Substitutions in a nanobody against an Omp19 domain protein

The starting design is a 115-residue nanobody that rests mainly on its CDR2 loop, which lies against hydrophobic strand residues of the target. CDR3 reaches an acidic loop nearby. The target is the alkaline proteinase inhibitor/outer membrane lipoprotein Omp19 domain-containing protein of Histidinibacterium lentulum. Every structure and binding outcome here is computed, not measured.

Target: MAQPVAGAPPQGTAPAPASLQERLSGSRLDLREQGGDAEPMTMLLNADGTSQTSVAGLTLTARWQATGDQLCQTDVRFMGMPSDDPSPQCVRVAVSGDRITMTGPGSDGDPETMTGTITPL

Starting nanobody: QVQLQESGGGLVQAGGSLRLSCAASGSVKLSPVMTWYRQAPGKQREWVATMWPFWGQLYASSVEGRFTLSRDNAKNTVYLQMNSLKPEDTAVYYCNLRRRGAEYWGQGTQVTVSS

Structure prediction before any mutation:
């Protein structure tokens, strides 16, 4: 055993992001529908697990969590009112660098895709 | 040039159902977020329901469980299915669309619920 400290991780080394949760924590997402003139959606994903989502001057709040390739919101509230469905509302997420693609159920039941950017808060 | 047109209102007995439609015409497509409001005589306009992409459809507590939003993008139309109607649902119902910093309202459709 030449160096018994070999079992400890190096001090001062920040871990690489191990998960989507770590990548998105403390971030702002700016997302748009494909197809030109769509209103942007802004999401703030706070490190404390709270979120704000805004479209066209309307804002909802929630708690957020990411597991695997899914981003989910629970406890969604709008206009001071909780959602009538307590189930997690989830989308699939793909991240490449500072770009993000989000795919989930559209308003008419067909899949909807939004793309955009991730920036630090 | 943007027009929103509500339809499907009318007179119905308590416990009945109506489906409201809101069609956008001209060159403007529906927004990802679409909202219904209502206004009874002598009262302030009241939020009813908002359709939100990905994150669910949200309803005022007074209509939760009775009203359902849906949309048909091919027809450029949003719907409000209203079940188990009550006299207190009597109002003019308006749809609302926000796009590129502008806000658009329809002319409204009257819903009257009698006992």
């Amino acid at each position: 055993m030449a160096q018994p400290v070999a079992g400890a991780p190096p001090q001062g080394t920040a871990p690489a992001p191990a998960s989507l949760q770590e990548r998105l924590s403390g971030s702002r997402l700016d997302l748009r529908e494909q197809g030109g003139d769509a209103e942007p959606m802004t999401m703030l994903l706070n490190a404390d697990g709270t979120s704000q989502t805004s479209v066209a001057g309307l804002t909802l709040t929630a708690r957020w969590q990411a597991t695997g390739d899914q981003l989910c919101q629970t406890d969604v509230r709008f206009m001071g009112m909780p959602s009538d469905d307590p189930s997690p509302q989830c989308v699939r997420v793909a991240v490449s660098g500072d770009r993000i693609t989000m795919t989930g159920p559209g308003s008419d039941g067909d899949p909807e895709t939004m793309t955009g950017t991730i920036t630090p808060l | 040039q943007v027009q929103l047109q509500e339809s499907g209102g009318g007179l119905v007995q308590a416990g009945g159902s109506l489906r409201l439609s809101c069609a956008a015409s001209g060159s403007v497509k529906l927004s990802p977020v679409m909202t219904w409001y209502r206004q009874a005589p002598g009262k302030q306009r009241e939020w009813v329901a908002t359709m939100w992409p990905f994150w669910g459809q949200l309803y005022a507590s007074s209509v939760e469980g009775r009203f359902t939003l849906s949309r048909d993008n091919a027809k450029n139309t949003v719907y409000l299915q209203m079940n188990s109607l009550k006299p207190e649902d009597t109002a003019v119902y308006y749809c609302n669309l926000r796009r590129r910093g502008a806000e658009y309202w329809g002319q409204g459709t009257q819903v009257t619920v009698s006992s």

Numbering is sequential along each chain, without an antibody scheme. Substitutions are always in the binder, and each variant is compared with the parent, the best design so far.

We begin with W52V/F54W/W55Q/L58I, all in CDR2. Trp52 spans target Thr53, Val55, Leu58 to Leu60 and Phe78; Phe54 meets target Val91, Met102 and Met114; Trp55, target Met43 and Gln73; and Leu58, target Phe78. The predicted binding outlook is strongly negative. Val52 keeps only target Leu60, and Gln55 hydrogen-bonds to target Thr53, probably poor compensation for the lost aromatic packing.

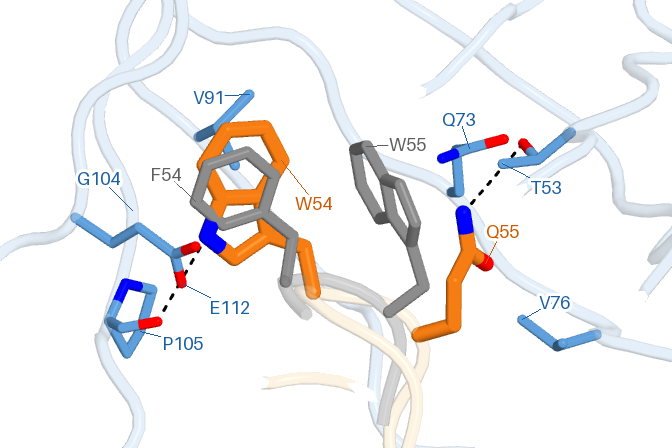
F54W and W55Q near target Thr53, Val91 and Pro105, with old side chains gray, new ones orange and target residues blue. The close-ups each come from a single predicted structure, whose polar contacts are dashed; the description keeps to bonds found in a majority of the models.

W52I/W55L replaces both of those tryptophans with aliphatic residues. The prediction classes it as affinity-neutral, and the parent stays. Both new side chains touch target Leu60, and Leu55 also meets target Thr53 and Gln73. Greasy replacements can apparently suffice, so losing Trp52 need not be costly.

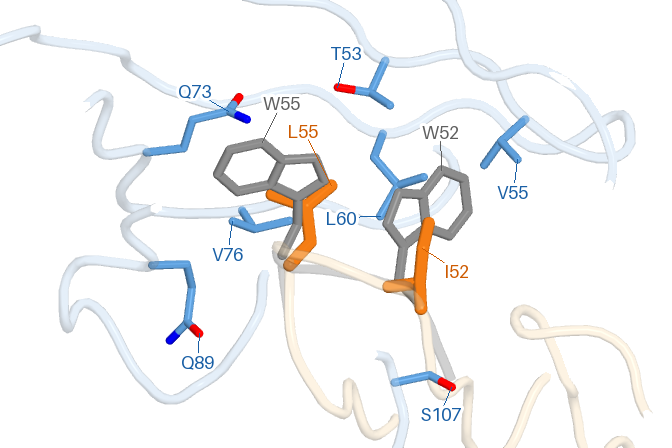
W55L and W52I near target Thr53, Leu60 and Gln73.

T35Y/T50G/F54W/R99G alters Phe54 along with Thr35, which grazes target Leu58; Thr50, against target Phe78; and Arg99, hydrogen-bonded to the backbone of target Asp37. Its predicted effect is to reduce binding sharply. Tyr35 reaches target Phe78, but both glycines give up their predecessors' contacts, which may contribute.

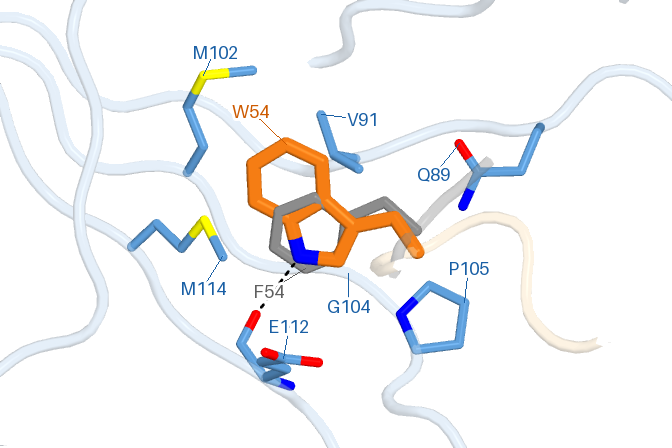
F54W near target Val91, Met102 and Glu112.

P32A/F54W/Y59V/R98K combines the same Phe54 change with substitutions at Pro32, brushing target Glu33; Tyr59, brushing target Met81; and Arg98, hydrogen-bonded to the backbone of target Ala56. Predicted affinity declines. Lys98 loses that bond, while Trp54 gains target Pro105 but leaves Met41. The larger ring may fit less well.

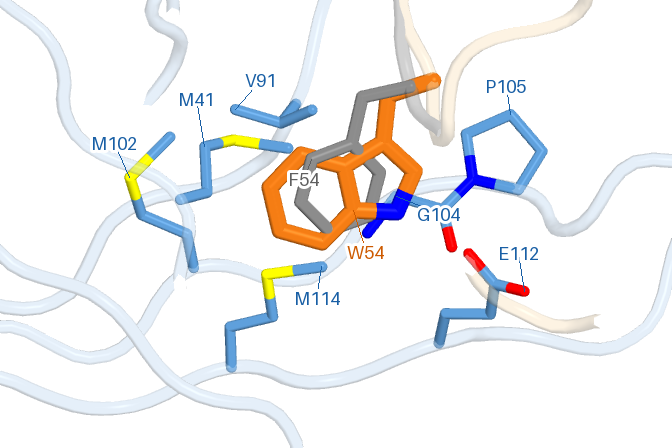
F54W near target Met41, Val91 and Pro105.

In P53V/W55L/Q57N/R99I, Trp55 and Arg99 change alongside Pro53, which lies against target Met114, and Gln57, which skims target Ser107. The computed outlook is negative. The binder shifts, and its Asn73 loses a hydrogen bond to target Asp108. Leu55 makes the same contacts as in the neutral variant, so the cause may lie elsewhere.

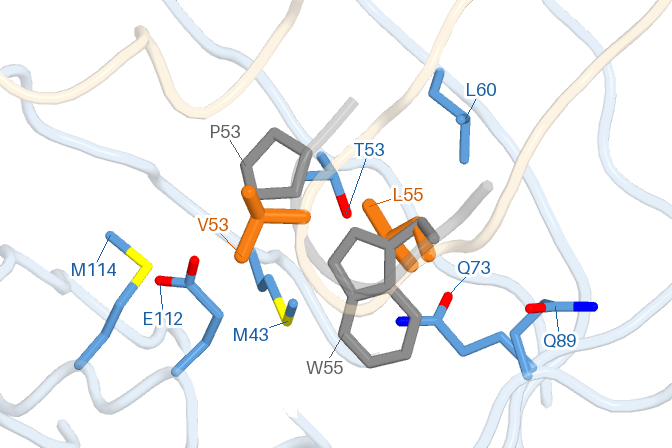
W55L and P53V near target Leu60, Gln73 and Met114.

P32E/T35R/T50W/W52Y changes the lightly touching Pro32 and Thr35, plus Thr50 and Trp52, which share target Phe78. It is predicted to be strongly affinity-reducing. The model cannot place the binder reliably, leaving no contacts to interpret; added bulk and charge by a hydrophobic surface are plausible causes.

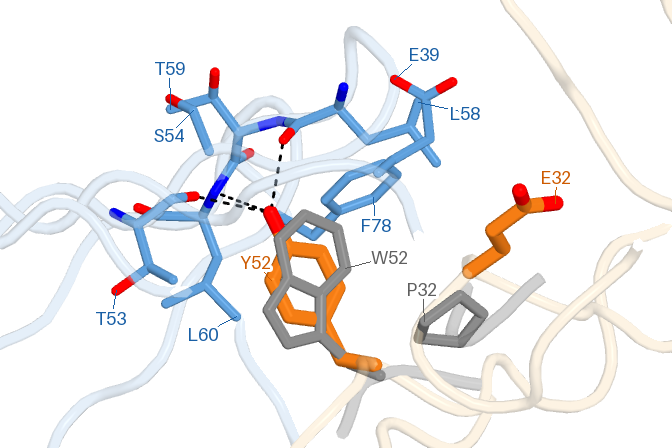
W52Y and P32E near target Glu39, Leu58 and Phe78.

F54Y/R98F adds a hydroxyl to the ring beside target Met102 and replaces the arginine beside target Ala56 and Leu58. The expected effect is a large reduction in binding. Tyr54 hydrogen-bonds to the backbone of target Glu112 but loses Met41 and Met102, and Phe98 keeps the packing without the hydrogen bond. Either change could be responsible.

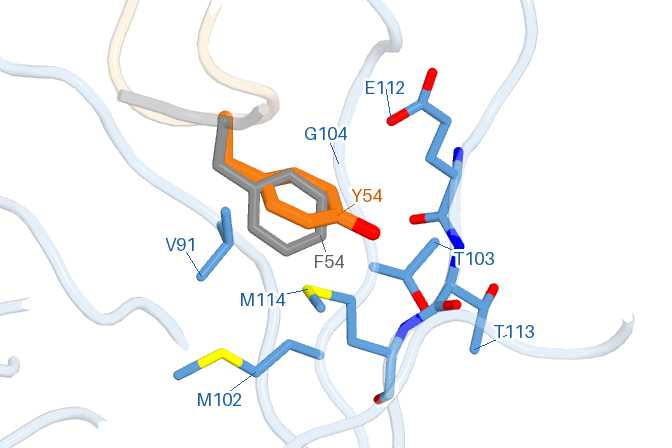
F54Y near target Val91, Met102 and Glu112.

F54Y/R98E revisits those sites, reversing the charge beside target Ala56. Modelled affinity declines. Tyr54 bonds to the target backbone at Met102, Glu112 and Met114, while Glu98 touches only target Ala56. Extra hydrogen bonds need not repay the cost of burying a polar group, and glutamate may suit this acidic target poorly.

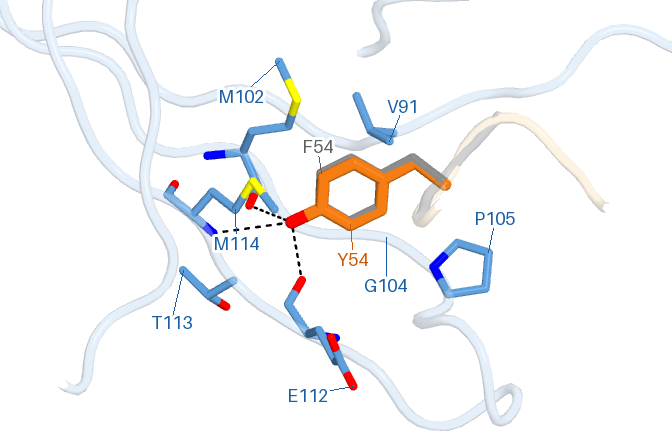
F54Y near target Met102, Glu112 and Met114.

T35N/R98T changes two neighbors of target Leu58. The predicted outlook is negative. Asn35 still only grazes it, and Thr98 retains just target Ala56, without the hydrogen bond. A short side chain at 98 may lack the reach.

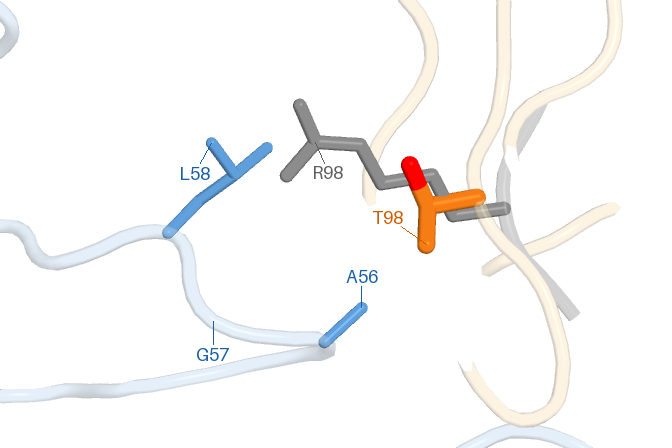
R98T near target Ala56 and Leu58.

V33A/W52L/P53V/F54W trims Val33, which rests on target Val55, and rewrites the CDR2 stretch running from target Leu60 to Met114. It is classed as affinity-reducing in the prediction. Neither Ala33 nor Leu52 holds target Val55, and binder Thr50 leaves target Phe78, suggesting looser hydrophobic packing.

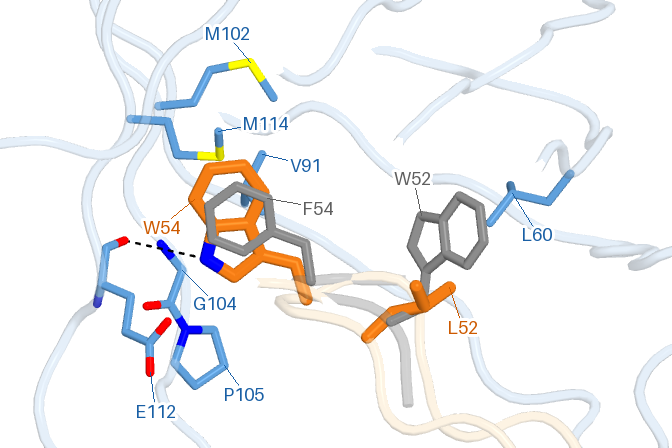
F54W and W52L near target Leu60, Val91 and Met114.

P53S/R98Q puts neutral polar groups where proline meets target Met114 and arginine meets target Ala56. The computed effect is to weaken binding greatly. Both contacts disappear, though Gln98 keeps target Leu58. These modest changes do not explain the size of the drop.

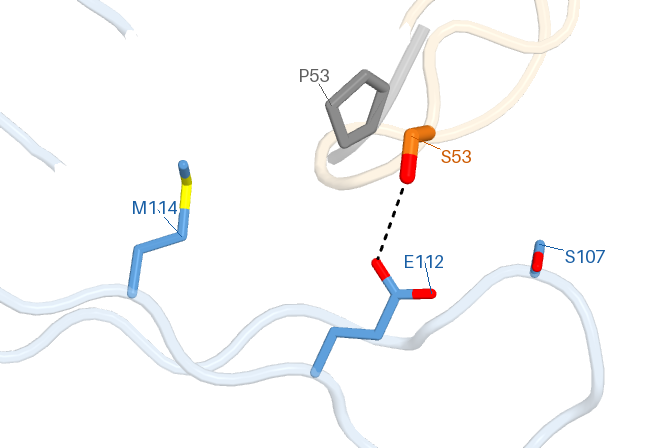
P53S near target Ser107, Glu112 and Met114.

W52V/F54W shrinks the residue over target Leu60 and enlarges the one over target Val91. Predicted affinity falls steeply. The binder moves, Val52 keeps only target Leu60, and Trp54 loses target Met41. Every Trp54 variant has fared worse, which suggests a poor fit, although none isolates it.

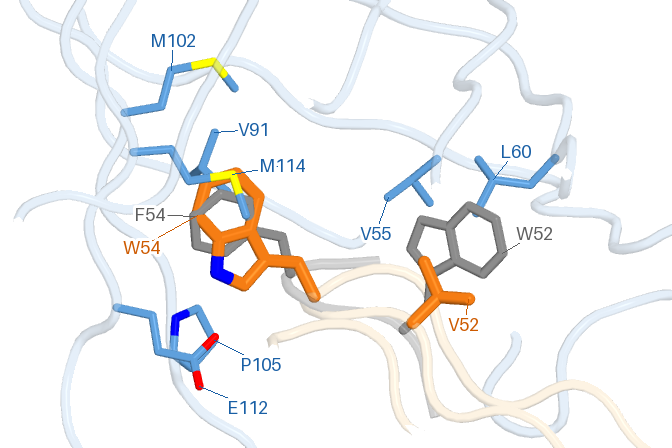
F54W and W52V near target Leu60, Val91 and Met102.

S31P/L58I/R98K/R99L changes Ser31, which has no lasting contact; Leu58, against target Val76, Phe78 and Ser83; and the arginines bonded to target Ala56 and Asp37. The predicted outlook is positive, and this becomes the parent. Ile58 adds target Met81 while leaving Val76, and Pro31 brushes target Ala38. Lys98 and Leu99 keep packing without the hydrogen bonds, so those bonds seem dispensable. Proline may steady CDR1, but credit cannot be divided.

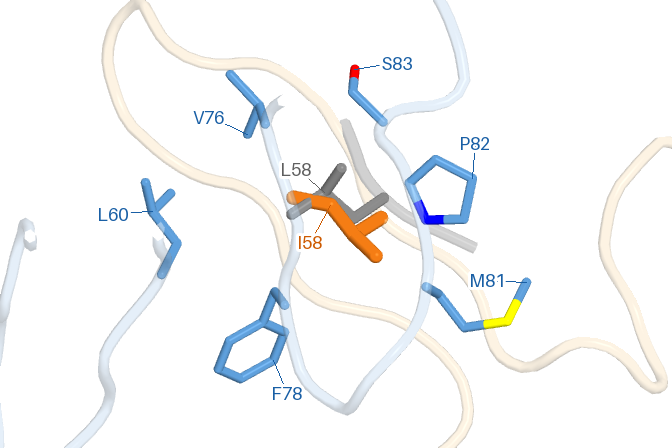
L58I near target Phe78, Met81 and Ser83.

Q57N/A102V shortens Gln57, now skimming target Ser83 and Asp84, and enlarges Ala102, which lacks steady contact. It is predicted to be affinity-enhancing and is carried forward. Asn57 forms a backbone-to-backbone hydrogen bond with target Asp84, as binder Arg100 does with target Asp37. Val102 stays clear of the target, so the gain may reflect better seating of the loops.

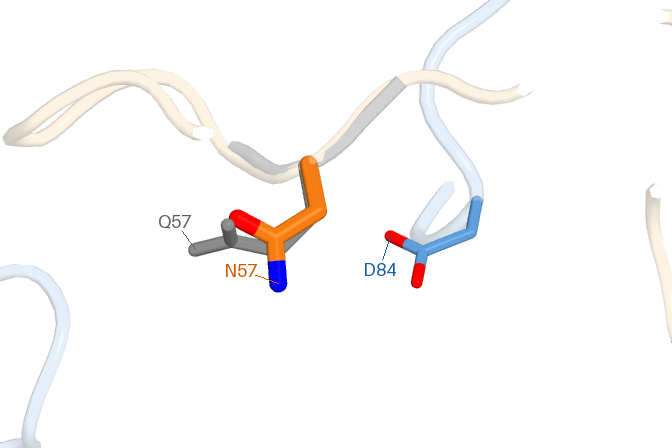
Q57N beside target Asp84.

T35Y/T50V enlarges the threonine near target Leu58 and removes the hydroxyl from the one on target Phe78. The modelled effect is to reduce binding markedly. The new residues pack on those same partners, but binder Trp52 loses target Thr59 and Phe78. Tyrosine may crowd this patch.

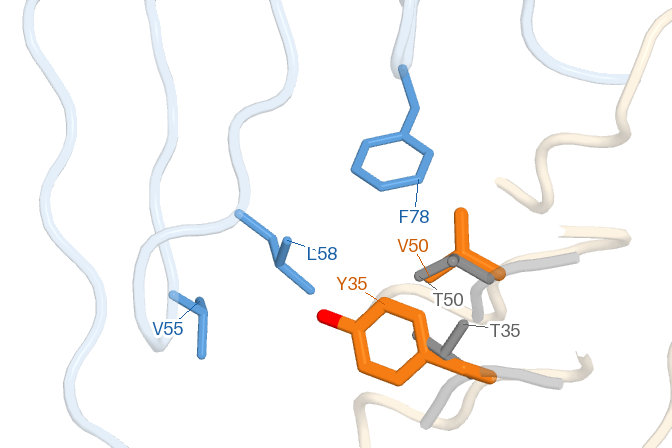
T50V and T35Y near target Val55, Leu58 and Phe78.

P32N/P53G removes two prolines, both now touching target Met114, with Pro32 also against target Glu33. Predicted affinity improves, giving a new parent. Asn32 hydrogen-bonds to target Glu33 through both backbone and side chain, and binder Lys29 bonds to the backbone of target Gln34. Gly53 only grazes target Ser107. Asparagine supplies hydrogen-bond donors that proline lacks, and glycine may relax CDR2.

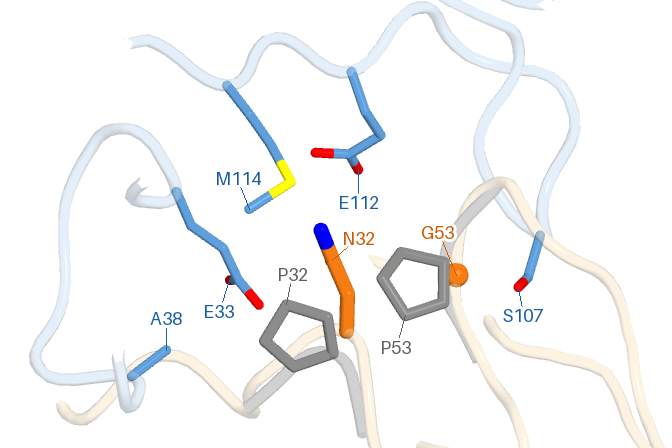
P32N and P53G near target Glu33, Ser107 and Met114.

G56S/I58L/Y59E/L99Y alters Gly56, close to target Gln89; Ile58, on target Phe78 and Met81; Tyr59, on target Asp84; and Leu99, on target Asp37. The computed outlook is strongly negative. The new residues at 56, 59 and 99 hydrogen-bond to those partners, but Leu58 leaves target Phe78 and Met81, and binder Lys29 loses its salt bridge to target Glu33. Those losses, and an acid beside target Asp84, probably outweigh the gains.

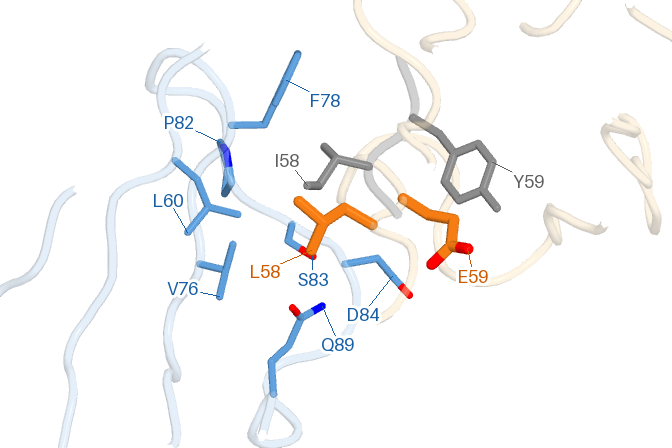
I58L and Y59E near target Val76, Phe78 and Asp84.

P31M/V33P/G53S/G101S changes Pro31, on target Ala38; Val33, on target Val55; Gly53, near target Ser107; and Gly101, whose backbone bonds to target Glu39. The prediction classes it as affinity-reducing. Met31 reaches target Met41 and Pro33 adds target Leu58, but Ser101 loses its bond and binder Asn32 loses its bonds to target Glu33. Reshaping CDR1 may undo that pairing.

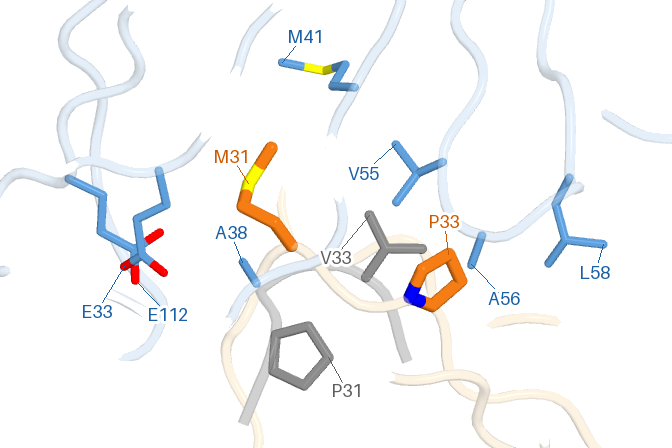
V33P and P31M near target Ala38, Met41 and Val55.

The best design carries S31P/P32N/P53G/Q57N/L58I/R98K/R99L/A102V. It is predicted to bind far better than the start, with a confidently modelled interface.

Final nanobody: QVQLQESGGGLVQAGGSLRLSCAASGSVKLPNVMTWYRQAPGKQREWVATMWGFWGNIYASSVEGRFTLSRDNAKNTVYLQMNSLKPEDTAVYYCNLKLRGVEYWGQGTQVTVSS

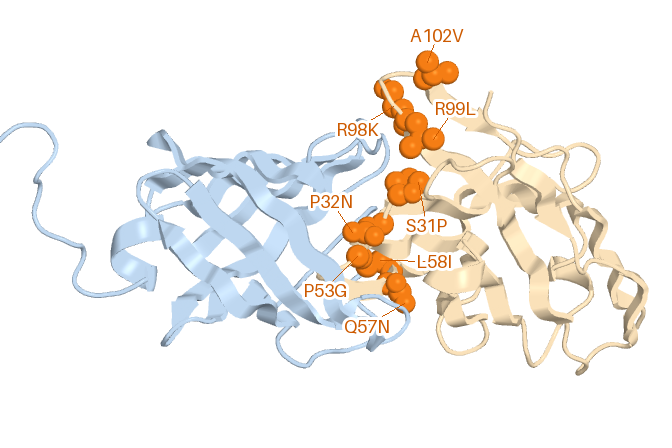
The final complex, with the target pale blue, the binder pale orange and side chains that differ from the start as orange spheres.

The predictions favor a hydrophobic CDR2 core: Trp52 over target Val55, Leu60 and Phe78, Phe54 against target Val91, Met102 and Met114, and Trp55 by target Met43 and Gln73, though isoleucine at 52 with leucine at 55 is tolerated. Binder Trp47, Thr50 and Ile58 cover the target's Phe78 loop. Around this core, the models favor donors and positive charge facing acids: binder Lys29 and Asn32 at target Glu33, Arg100 at target Asp37, and Asn73 at target Asp108. Lysine or arginine suits position 98, and the best design has proline at 31 and glycine at 53.

The predictions disfavor tryptophan or tyrosine at 54, bulk at 35, valine at 52, valine or serine at 53, and added acids, with the caution that each appeared only in combination. They also warn against gaining new hydrogen bonds at the expense of existing hydrophobic packing.